# Shaping an antibody Fv against a bacteriocin immunity protein

The target is a bacteriocin immunity protein from *Ligilactobacillus*, or possibly one domain of it. The binding site is mostly helical, with a short loop, and mixes hydrophobic and charged side chains.

Target sequence: MTEEQEKLLDISIELGELANQADLYADLLDAYIMDLRRGEPTAQAYLIKLLPKLRDALSSHSKDLYKLSDTVCPED

Starting Fv: VH: QVQLVQSGAEVKKPGASVKVSCKASGYTFTKYIIHWVRQAPGQGLEWMGWIDLEDDIINYAQKFQGRVTMTRDTSISTAYMELSRLRSDDTAVYYCARAGLSELFPPPGEMDYWGQGTLVTVSS VL: DIQMTQSPSSLSASVGDRVTITCRASQSIRSFLNWYQQKPGKAPKLLIYAASKLQSGVPSRFSGSGSGTDFTLTISSLQPEDFATYYCQQSFRLSSTFGQGTKVEIK

Modelled complex:
């Protein structure tokens, strides 16, 4: 396996990890939405607290994807 | 070293209230959630609720809604759980437990450090 | 609320045995499943979090597996200090729940 092939494999693994992370965020949002719909007493207040944390996580996720894109094609 | 130290054992009569304290040390108190969990003699663990110590957001188990109050005093790194209108079946060991760094997303929900427990006995 | 059902309720085993405890959730909790060990008169101790991750300081003979609704705690070679009660706990929903416990006794 060439060094280029090894680099592409590493990138593929990292993309898989980022995809799993996005799935986790969606799963957590589904859980909180279900709690809100069921009338859990604290669901609204806690979801509002978590939204900035989710925003920051998504922002960091986007930054990681741009770095990975640059690694594959530096002229991007 | 992370440590949670609870107040001493209590003996109460039916109809009274009890307030258990949980003093934290060895970490930044307000960055974590405190759970309260009880265990009746010979029985399993029963979740009572949690309090987010940063902004005082509280979630009570439905079974205890209206009887339990969870509070904190950040100046002395202490959490409190008060249970009112006590009955004999409230006899249990009451635990506080630390969970989740509340700054993280997703916040971890596992309870990594526990207090030593406080026995509350309710008898006529 | 999500019901957590442990199986078996109790078991007897000898030192060196492989012990398996299961936990079933009434609906999917993905991998938000934690395992605790409790000895008589002591507070519970976290063993496994996120279904399969070993807590720091916990011996490697403990392992966890599963996702969704079905989870397993395994002790590969039971030691004298492992006789205790084991609890699973879901941390997926805002209202957490524990399984009823599994007591592991010496045969």
């Amino acid at each position: 396996m060439t060094e280029e092939q090894e680099k592409l494999l590493d990138i593929s693994i990292e993309l898989g990890e980022l995809a799993n992370q996005a799935d986790l965020y969606a799963d957590l949002l589904d859980a909180y939405i279900m709690d809100l719909r069921r009338g859990e007493p604290t669901a609204q207040a806690y979801l509002i607290k978590l939204l900035p944390k989710l925003r920051d996580a998504l922002s960091s996720h986007s930054k990681d994807l741009y770095k990975l894109s640059d690694t594959v094609c530096p002229e991007d | 070293q992370v440590q949670l130290v609870q107040s001493g054992a209590e003996v109460k009569k039916p109809g009274a209230s009890v307030k258990v304290s949980c003093k934290a040390s060895g970490y930044t108190f307000t960055k974590y959630i405190i759970h309260w969990v009880r265990q009746a003699p010979g029985q399993g663990l029963e979740w009572m609720g949690w309090i987010d110590l940063e902004d005082d957001i509280i979630n009570y188990a439905q079974k205890f809604q209206g009887r339990v109050t969870m509070t904190r005093d950040t100046s002395i790194s202490t959490a409190y759980m008060e249970l009112s209108r006590l009955r004999s079946d409230d006899t249990a060991v009451y635990y506080c437990a630390r969970a989740g760094l509340s700054e993280l997303f997703p916040p971890p929900g596992e309870m990594d450090y526990w207090g030593q427990g406080t026995l509350v006995t309710v008898s006529s | 609320d999500i019901q957590m059902t442990q199986s078996p309720s109790s078991l007897s085993a000898s030192v060196g045995d492989r012990v398996t405890i299961t936990c079933r959730a009434s609906q999917s909790i993905r991998s938000f499943l934690n395992w605790y060990q409790q000895k008589p008169g002591k507070a519970p101790k976290l063993l496994i979090y996120a279904a399969s991750k070993l807590q720091s300081g916990v011996p490697s003979r403990f392992s966890g597996s599963g996702s969704g609704t079905d989870f397993t705690l395994t002790i590969s070679s039971l030691q004298p200090e492992d006789f205790a009660t084991y609890y699973c706990q879901q941390s997926f929903r805002l209202s957490s729940t524990f399984g009823q416990g599994t007591k592991v006794e010496i045969k």

Binder residues carry a VH or VL label and are numbered sequentially along each chain; residues without a label belong to the target. All structures here are computed, so every effect on binding is a prediction and not a measurement. Each variant is built on and compared with the template, the best design so far.

## Variant 1

VL Arg93Gly + VL Leu94Asp is predicted to be severely damaging. In the template, VL Arg93 forms a salt bridge with target Asp35, while VL Leu94 rests against Tyr32, Asp35, Ala43 and Tyr46. The variant cannot be placed reliably. Losing the bridge and putting a carboxylate near Asp35 could both contribute.

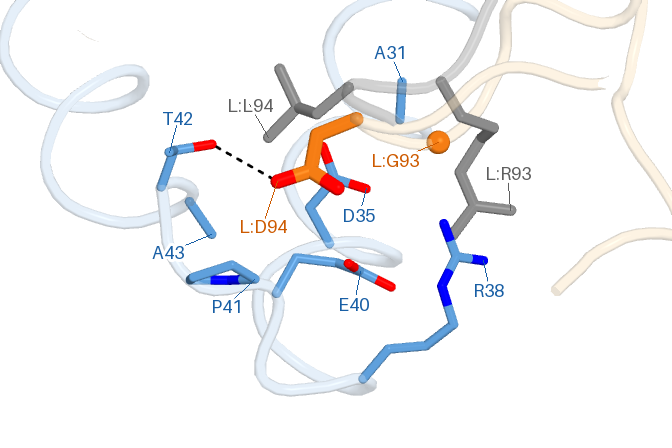
VL Arg93Gly + VL Leu94Asp near target Asp35, Arg38 and Ala43, with old side chains gray, new ones orange and target residues blue. Each close-up shows one of several predicted models, with close polar atoms joined by dashes; only those that persist from model to model count as bonds in the text.

## Variant 2

On its own, VH Asp52Val is predicted to be damaging. The aspartate pairs with target Lys49, and without it no dependable binding mode emerges. Valine is similar in size but uncharged, which suggests that the charge matters.

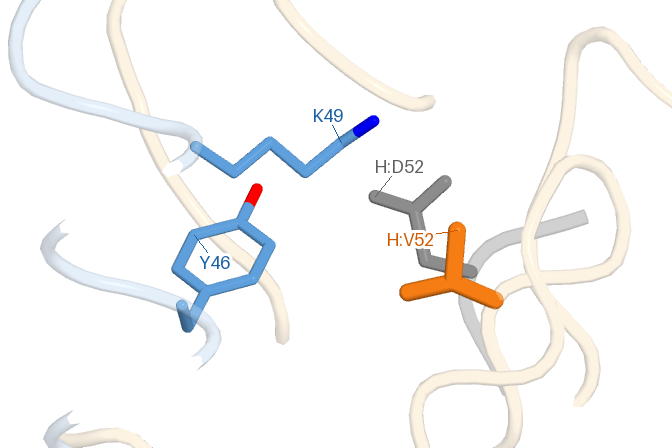
VH Asp52Val beside target Tyr46 and Lys49.

## Variant 3

VH Pro106Met is predicted to be tolerated, leaving the template unchanged. Proline touches target Leu28, and the longer methionine also reaches Tyr32 and Leu50. This hydrophobic patch seems to have room for a larger group without rewarding it.

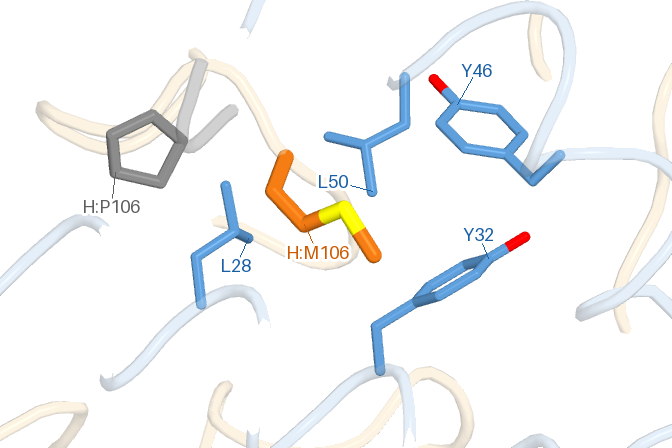
VH Pro106Met among target Leu28, Tyr32 and Leu50, with the old binder overlaid on the new pose.

## Variant 4

The prediction for VH Phe105Ala + VL Phe32Tyr is neutral, and neither swap is kept. VH Phe105 covers target Tyr25, Leu28, Lys53 and Leu54, whereas alanine only grazes Leu28 and Tyr32. The ring at VL 32 shifts from Leu24 to Asp27. VH Glu54 loses its bridge to Lys49, but new contacts with Thr42 and Lys53 appear elsewhere, so rearrangement may offset the losses.

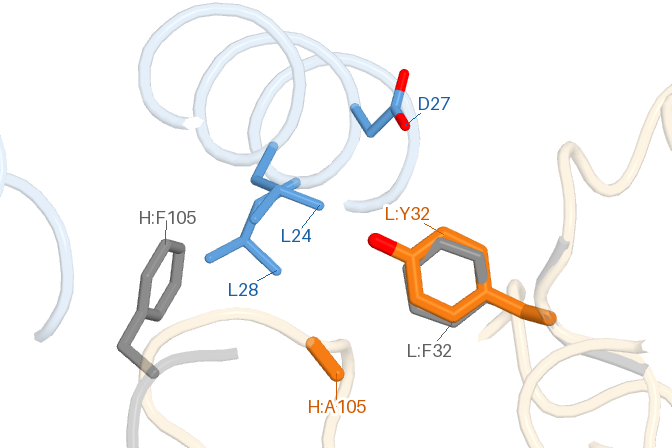
VH Phe105Ala + VL Phe32Tyr near target Leu24, Asp27 and Leu28, with the old binder superimposed on the new pose.

## Variant 5

Together, VH Ile58Val + VL Phe32Lys + VL Phe92Leu are predicted to be damaging. VH Ile58 only brushes target Thr42, while VL Phe32 and VL Phe92 lie against Leu24 and Ala31, respectively. The new complex is too uncertain to read. Removing both rings from nonpolar partners is a plausible cause, though no swap is isolated.

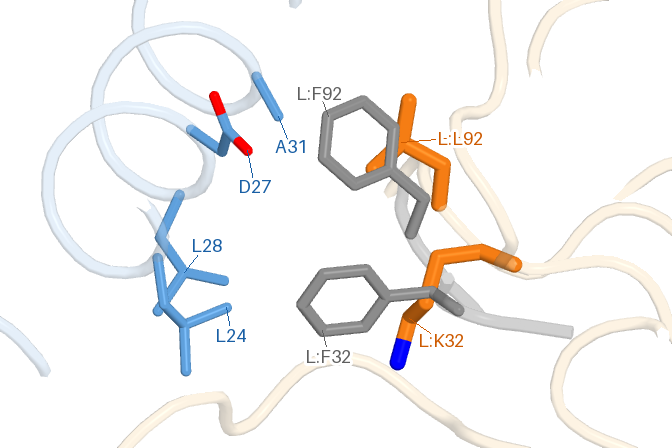
VL Phe32Lys + VL Phe92Leu near target Leu24, Leu28 and Ala31.

## Variant 6

VH Glu54Val + VH Ser102Glu also has a damaging predicted effect. VH Glu54 bridges to target Lys49, and VH Ser102 sits at the fringe of Lys49 and Lys53. No convincing pose is found. Apparently a new acid near these lysines does not simply replace the old one, although either swap could be responsible.

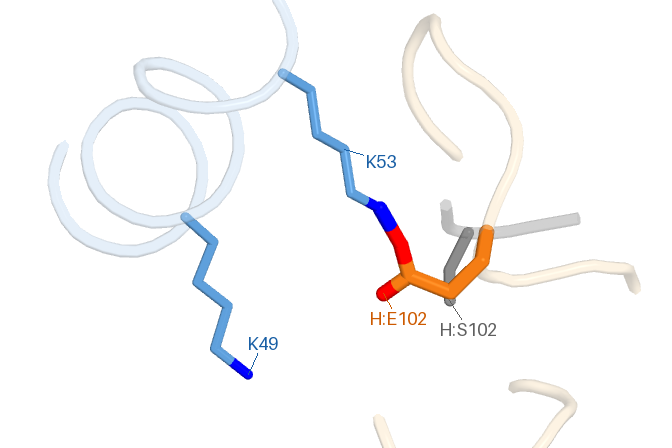
VH Ser102Glu near target Lys49 and Lys53.

## Variant 7

The single swap VH Asp55Phe is predicted to be damaging. It replaces another salt-bridge partner of target Lys49 with a bulky, uncharged ring, and the docking becomes uncertain. As at VH 52, an acid appears to suit the lysine better.

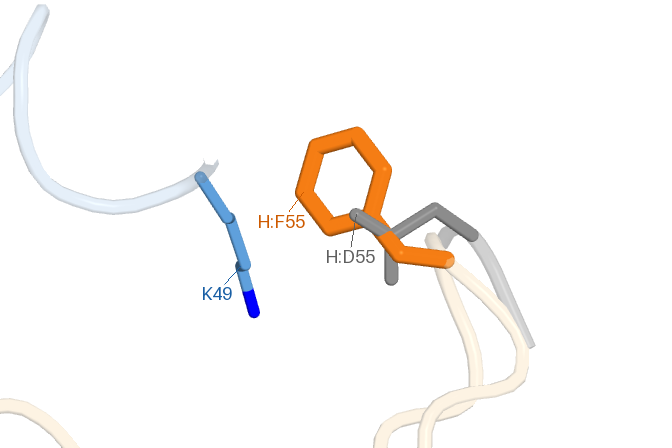
VH Asp55Phe beside target Lys49.

## Variant 8

For VL Phe32Val + VL Phe92His, the predicted effect is damaging. The rings that meet target Leu24 and Ala31 give way to a smaller side chain and a more polar one, and the binder has no well-defined placement. Reduced hydrophobic coverage could explain both this result and variant 5.

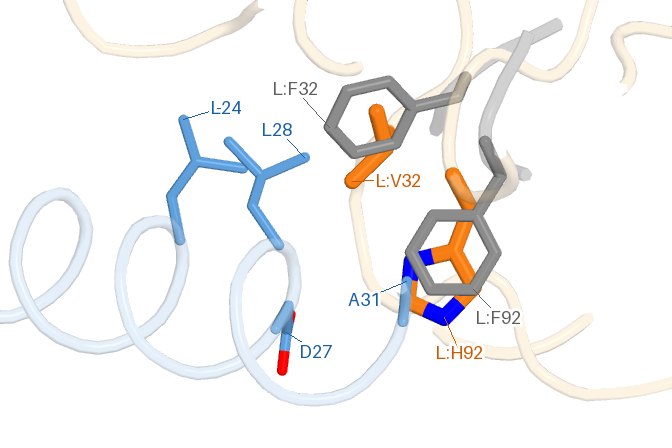
VL Phe32Val + VL Phe92His near target Leu24, Leu28 and Ala31.

## Variant 9

VL Arg30Ser + VL Phe92Tyr is predicted to be advantageous and becomes the template. At VL 30, serine replaces a salt bridge to target Asp27 with a hydrogen bond. VL Tyr92 keeps the ring contact with Ala31, adds one with Asp27 and hydrogen-bonds to that residue's backbone. Both swaps offer Asp27 a hydroxyl, which may suit it better than a long, flexible arginine, but their shares cannot be separated.

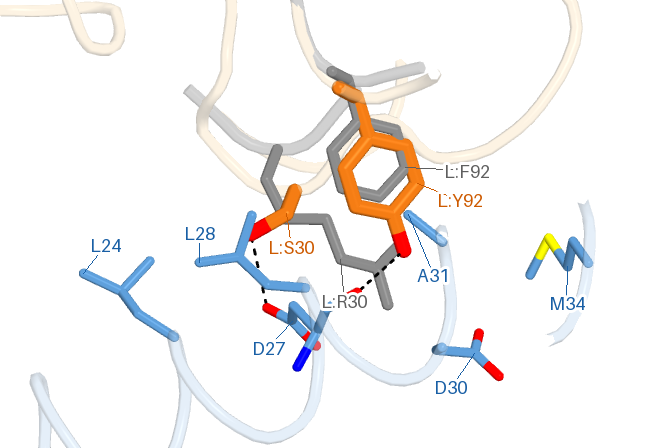
VL Arg30Ser + VL Phe92Tyr around target Asp27, Asp30 and Ala31.

## Variant 10

VH Ile57Leu is predicted to be tolerated, with no gain, and is not kept. Isoleucine contacts target Thr42 and Tyr46; leucine contacts Ala45 and Tyr46. Moving the branch point seems merely to trade one small contact for another.

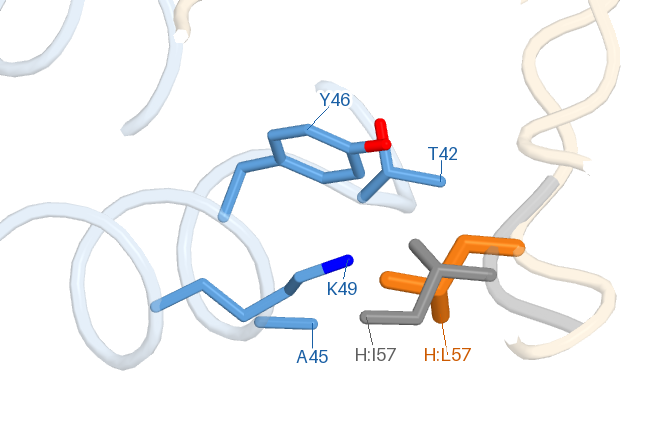
VH Ile57Leu near target Thr42, Ala45 and Tyr46.

## Variant 11

The combination VH Pro108Gln + VH Gly109His + VL Leu94Ile is predicted to be advantageous, and all three swaps enter the template. VH 108 has no lasting target contact before or after. VH His109 hydrogen-bonds to target Tyr46, which glycine did not reach, while VH Asp52 gives up its own bond to that tyrosine.

VL Ile94 retains the backbone hydrogen bond to Asp35 and the contact with Glu40, but exchanges Tyr32 and Ala43 for Thr42 and Tyr46. A better fit around Tyr46 may underlie the gain, though no single swap can take the credit.

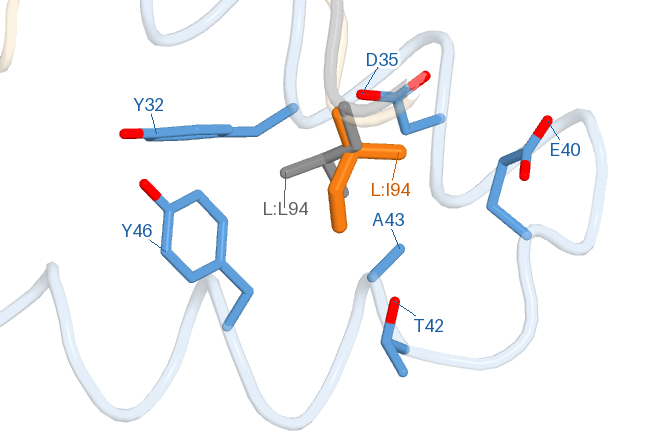
VL Leu94Ile among target Asp35, Glu40, Thr42 and Tyr46.

## Variant 12

VL Phe32Glu is predicted to be damaging. Phenylalanine lies against target Leu28, and glutamate touches both Leu24 and Leu28. The added contact probably cannot repay the cost of holding a charge against leucines, with the acidic Asp27 nearby.

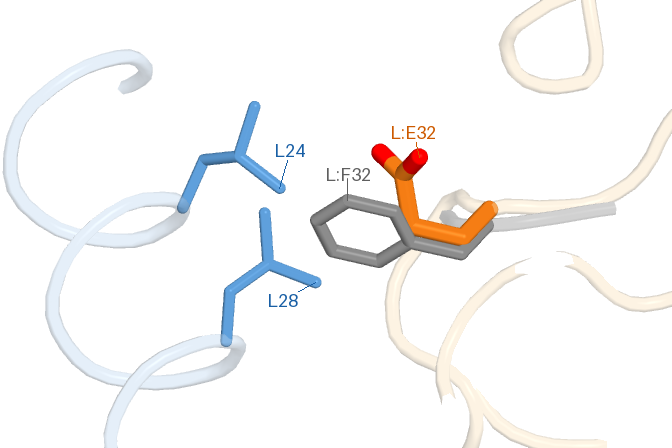
VL Phe32Glu against target Leu24 and Leu28.

## Variant 13

With VH Pro107Ile + VL Tyr92Asp, the prediction is strongly damaging. VH Pro107 touches target Leu28, while VL Tyr92 covers Asp27, Ala31 and Met34 and hydrogen-bonds to the target backbone. No trustworthy complex results. Aspartate removes the ring and brings negative charge to an acidic helix, and losing proline may also loosen CDR-H3.

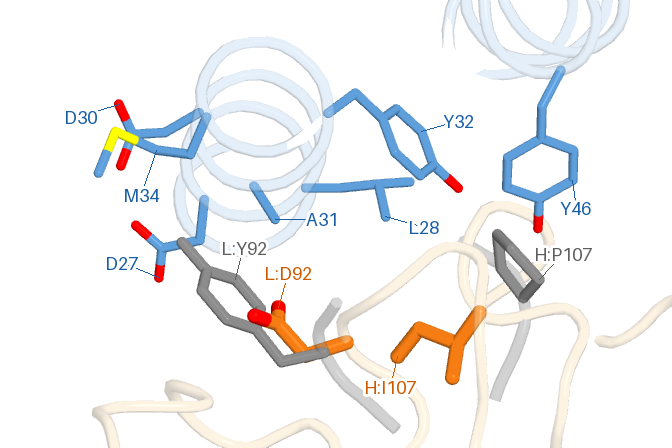
VH Pro107Ile + VL Tyr92Asp near target Asp27, Leu28, Ala31 and Met34.

## Variant 14

VH Glu54Leu + VL Tyr92Trp is predicted to be highly damaging. Leucine forfeits the salt bridge to target Lys49 and finds no stable partner. Tryptophan still lies against Asp27 and Ala31 but loses the backbone hydrogen bonds and the Met34 contact. Variant 4 tolerates losing the same bridge, hinting that VL 92 matters here, although that variant has a different template.

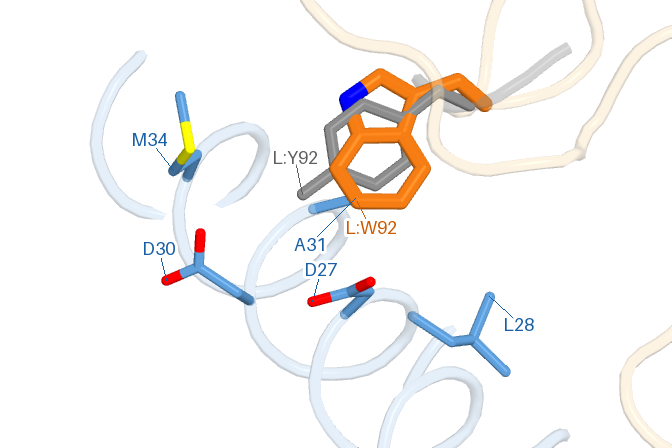
VL Tyr92Trp beside target Asp27, Ala31 and Met34.

## Variant 15

A damaging effect is predicted for VH Asp52Tyr + VH Asp55Glu + VL Ser30Arg. Both VH salt bridges to target Lys49 disappear: tyrosine offers a hydrogen bond instead, and glutamate scarcely makes contact. The restored VL Arg30 bridges to Asp27 and Asp30, yet this does not rescue the variant. Short acids may be better positioned to hold Lys49.

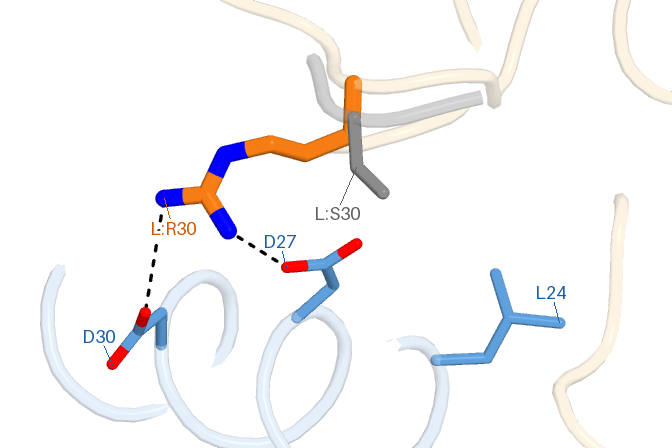
VL Ser30Arg near target Leu24, Asp27 and Asp30.

## Variant 16

On the current template, VH Ile57Leu is predicted to be advantageous, and it is carried forward. Isoleucine here touches target Thr42, Ala45 and Lys49; leucine keeps Thr42 and Ala45 and trades Lys49 for Tyr46. The same swap is neutral in variant 10, so the changes from variant 11 may have created a setting that suits leucine.

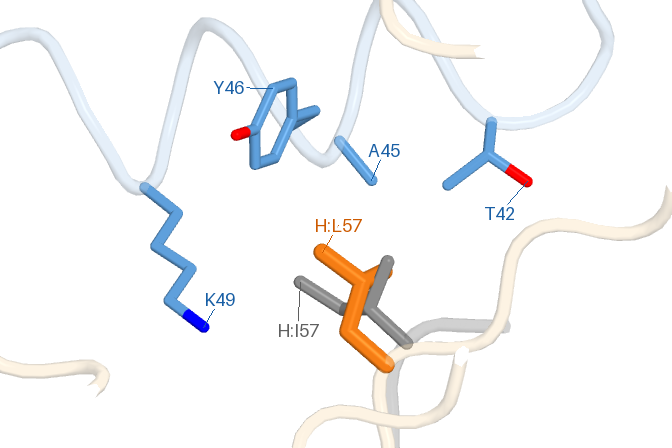
VH Ile57Leu among target Thr42, Ala45, Tyr46 and Lys49.

## Variant 17

VH Asp52Gly is predicted to be damaging. Its salt bridge to target Lys49 vanishes, and although VH Leu53 and VH Asp55 settle against the lysine, they apparently cannot compensate. Contacts with Thr42 and Arg38 are also lost elsewhere. Since glycine adds no bulk, this supports a role for the carboxylate itself.

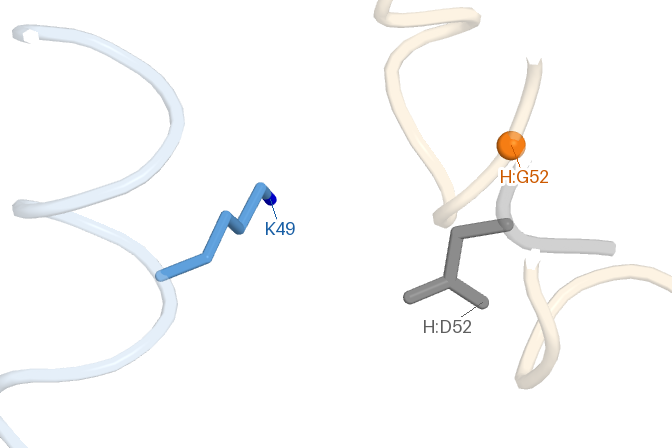
VH Asp52Gly beside target Lys49.

## Variant 18

VH Asp52Phe + VH Leu57Ser + VL Phe32Val is predicted to be severely damaging. The swaps remove an acid paired with target Lys49, a leucine against Thr42, Ala45 and Tyr46, and a ring against Leu24 and Leu28. The model cannot place this binder with confidence, plausibly because separate parts of the interface weaken at once.

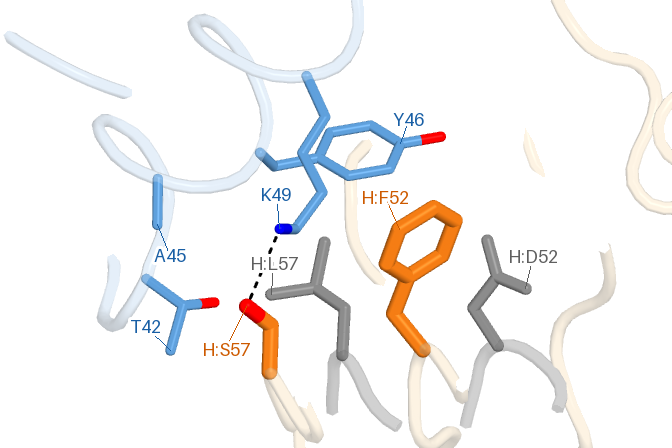
VH Asp52Phe + VH Leu57Ser near target Thr42, Ala45, Tyr46 and Lys49.

## The final design

Variant 16 is the best overall, with a confidently modeled interface and a large predicted advantage over the start. It carries VH Ile57Leu + VH Pro108Gln + VH Gly109His and VL Arg30Ser + VL Phe92Tyr + VL Leu94Ile.

Final Fv: VH: QVQLVQSGAEVKKPGASVKVSCKASGYTFTKYIIHWVRQAPGQGLEWMGWIDLEDDLINYAQKFQGRVTMTRDTSISTAYMELSRLRSDDTAVYYCARAGLSELFPPQHEMDYWGQGTLVTVSS VL: DIQMTQSPSSLSASVGDRVTITCRASQSISSFLNWYQQKPGKAPKLLIYAASKLQSGVPSRFSGSGSGTDFTLTISSLQPEDFATYYCQQSYRISSTFGQGTKVEIK

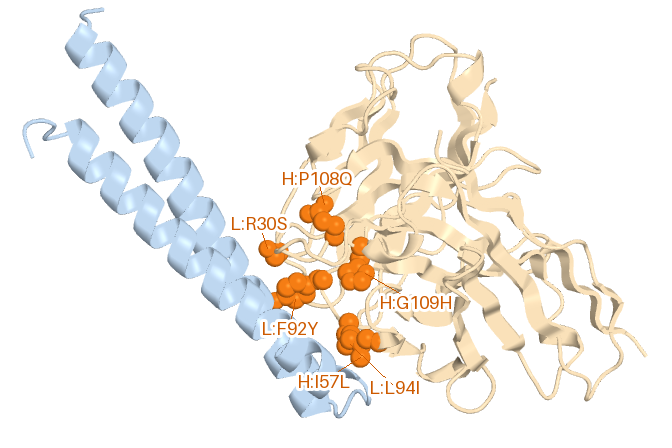
The final complex, with the target pale blue, the binder pale orange and side chains that differ from the start as orange spheres.

## What this target wants

Around target Lys49, the predictions favor aspartates at VH 52 and VH 55. Beside them, Thr42, Ala45 and Tyr46 suit aliphatic side chains at VH 57 and VL 94, with VH His109 as a hydrogen-bond partner for Tyr46. Whether leucine beats isoleucine at VH 57 depends on its surroundings.

Along Asp27 and Ala31, the favored pairing is serine at VL 30 and tyrosine at VL 92. Asp35 is held by VL Arg93 and the backbone of VL 94. Leu24 and Leu28 suit an aromatic ring at VL 32. VH Phe105 and VH Pro106 cover the neighboring hydrophobic patch, though both positions accept replacements in the variants tried.

The predictions argue against removing the aspartates at Lys49 or placing glutamate at VL 32. Less directly, because the swaps come in combinations, they discourage losing VH Glu54, replacing VL Tyr92 and putting an acid at VL 94.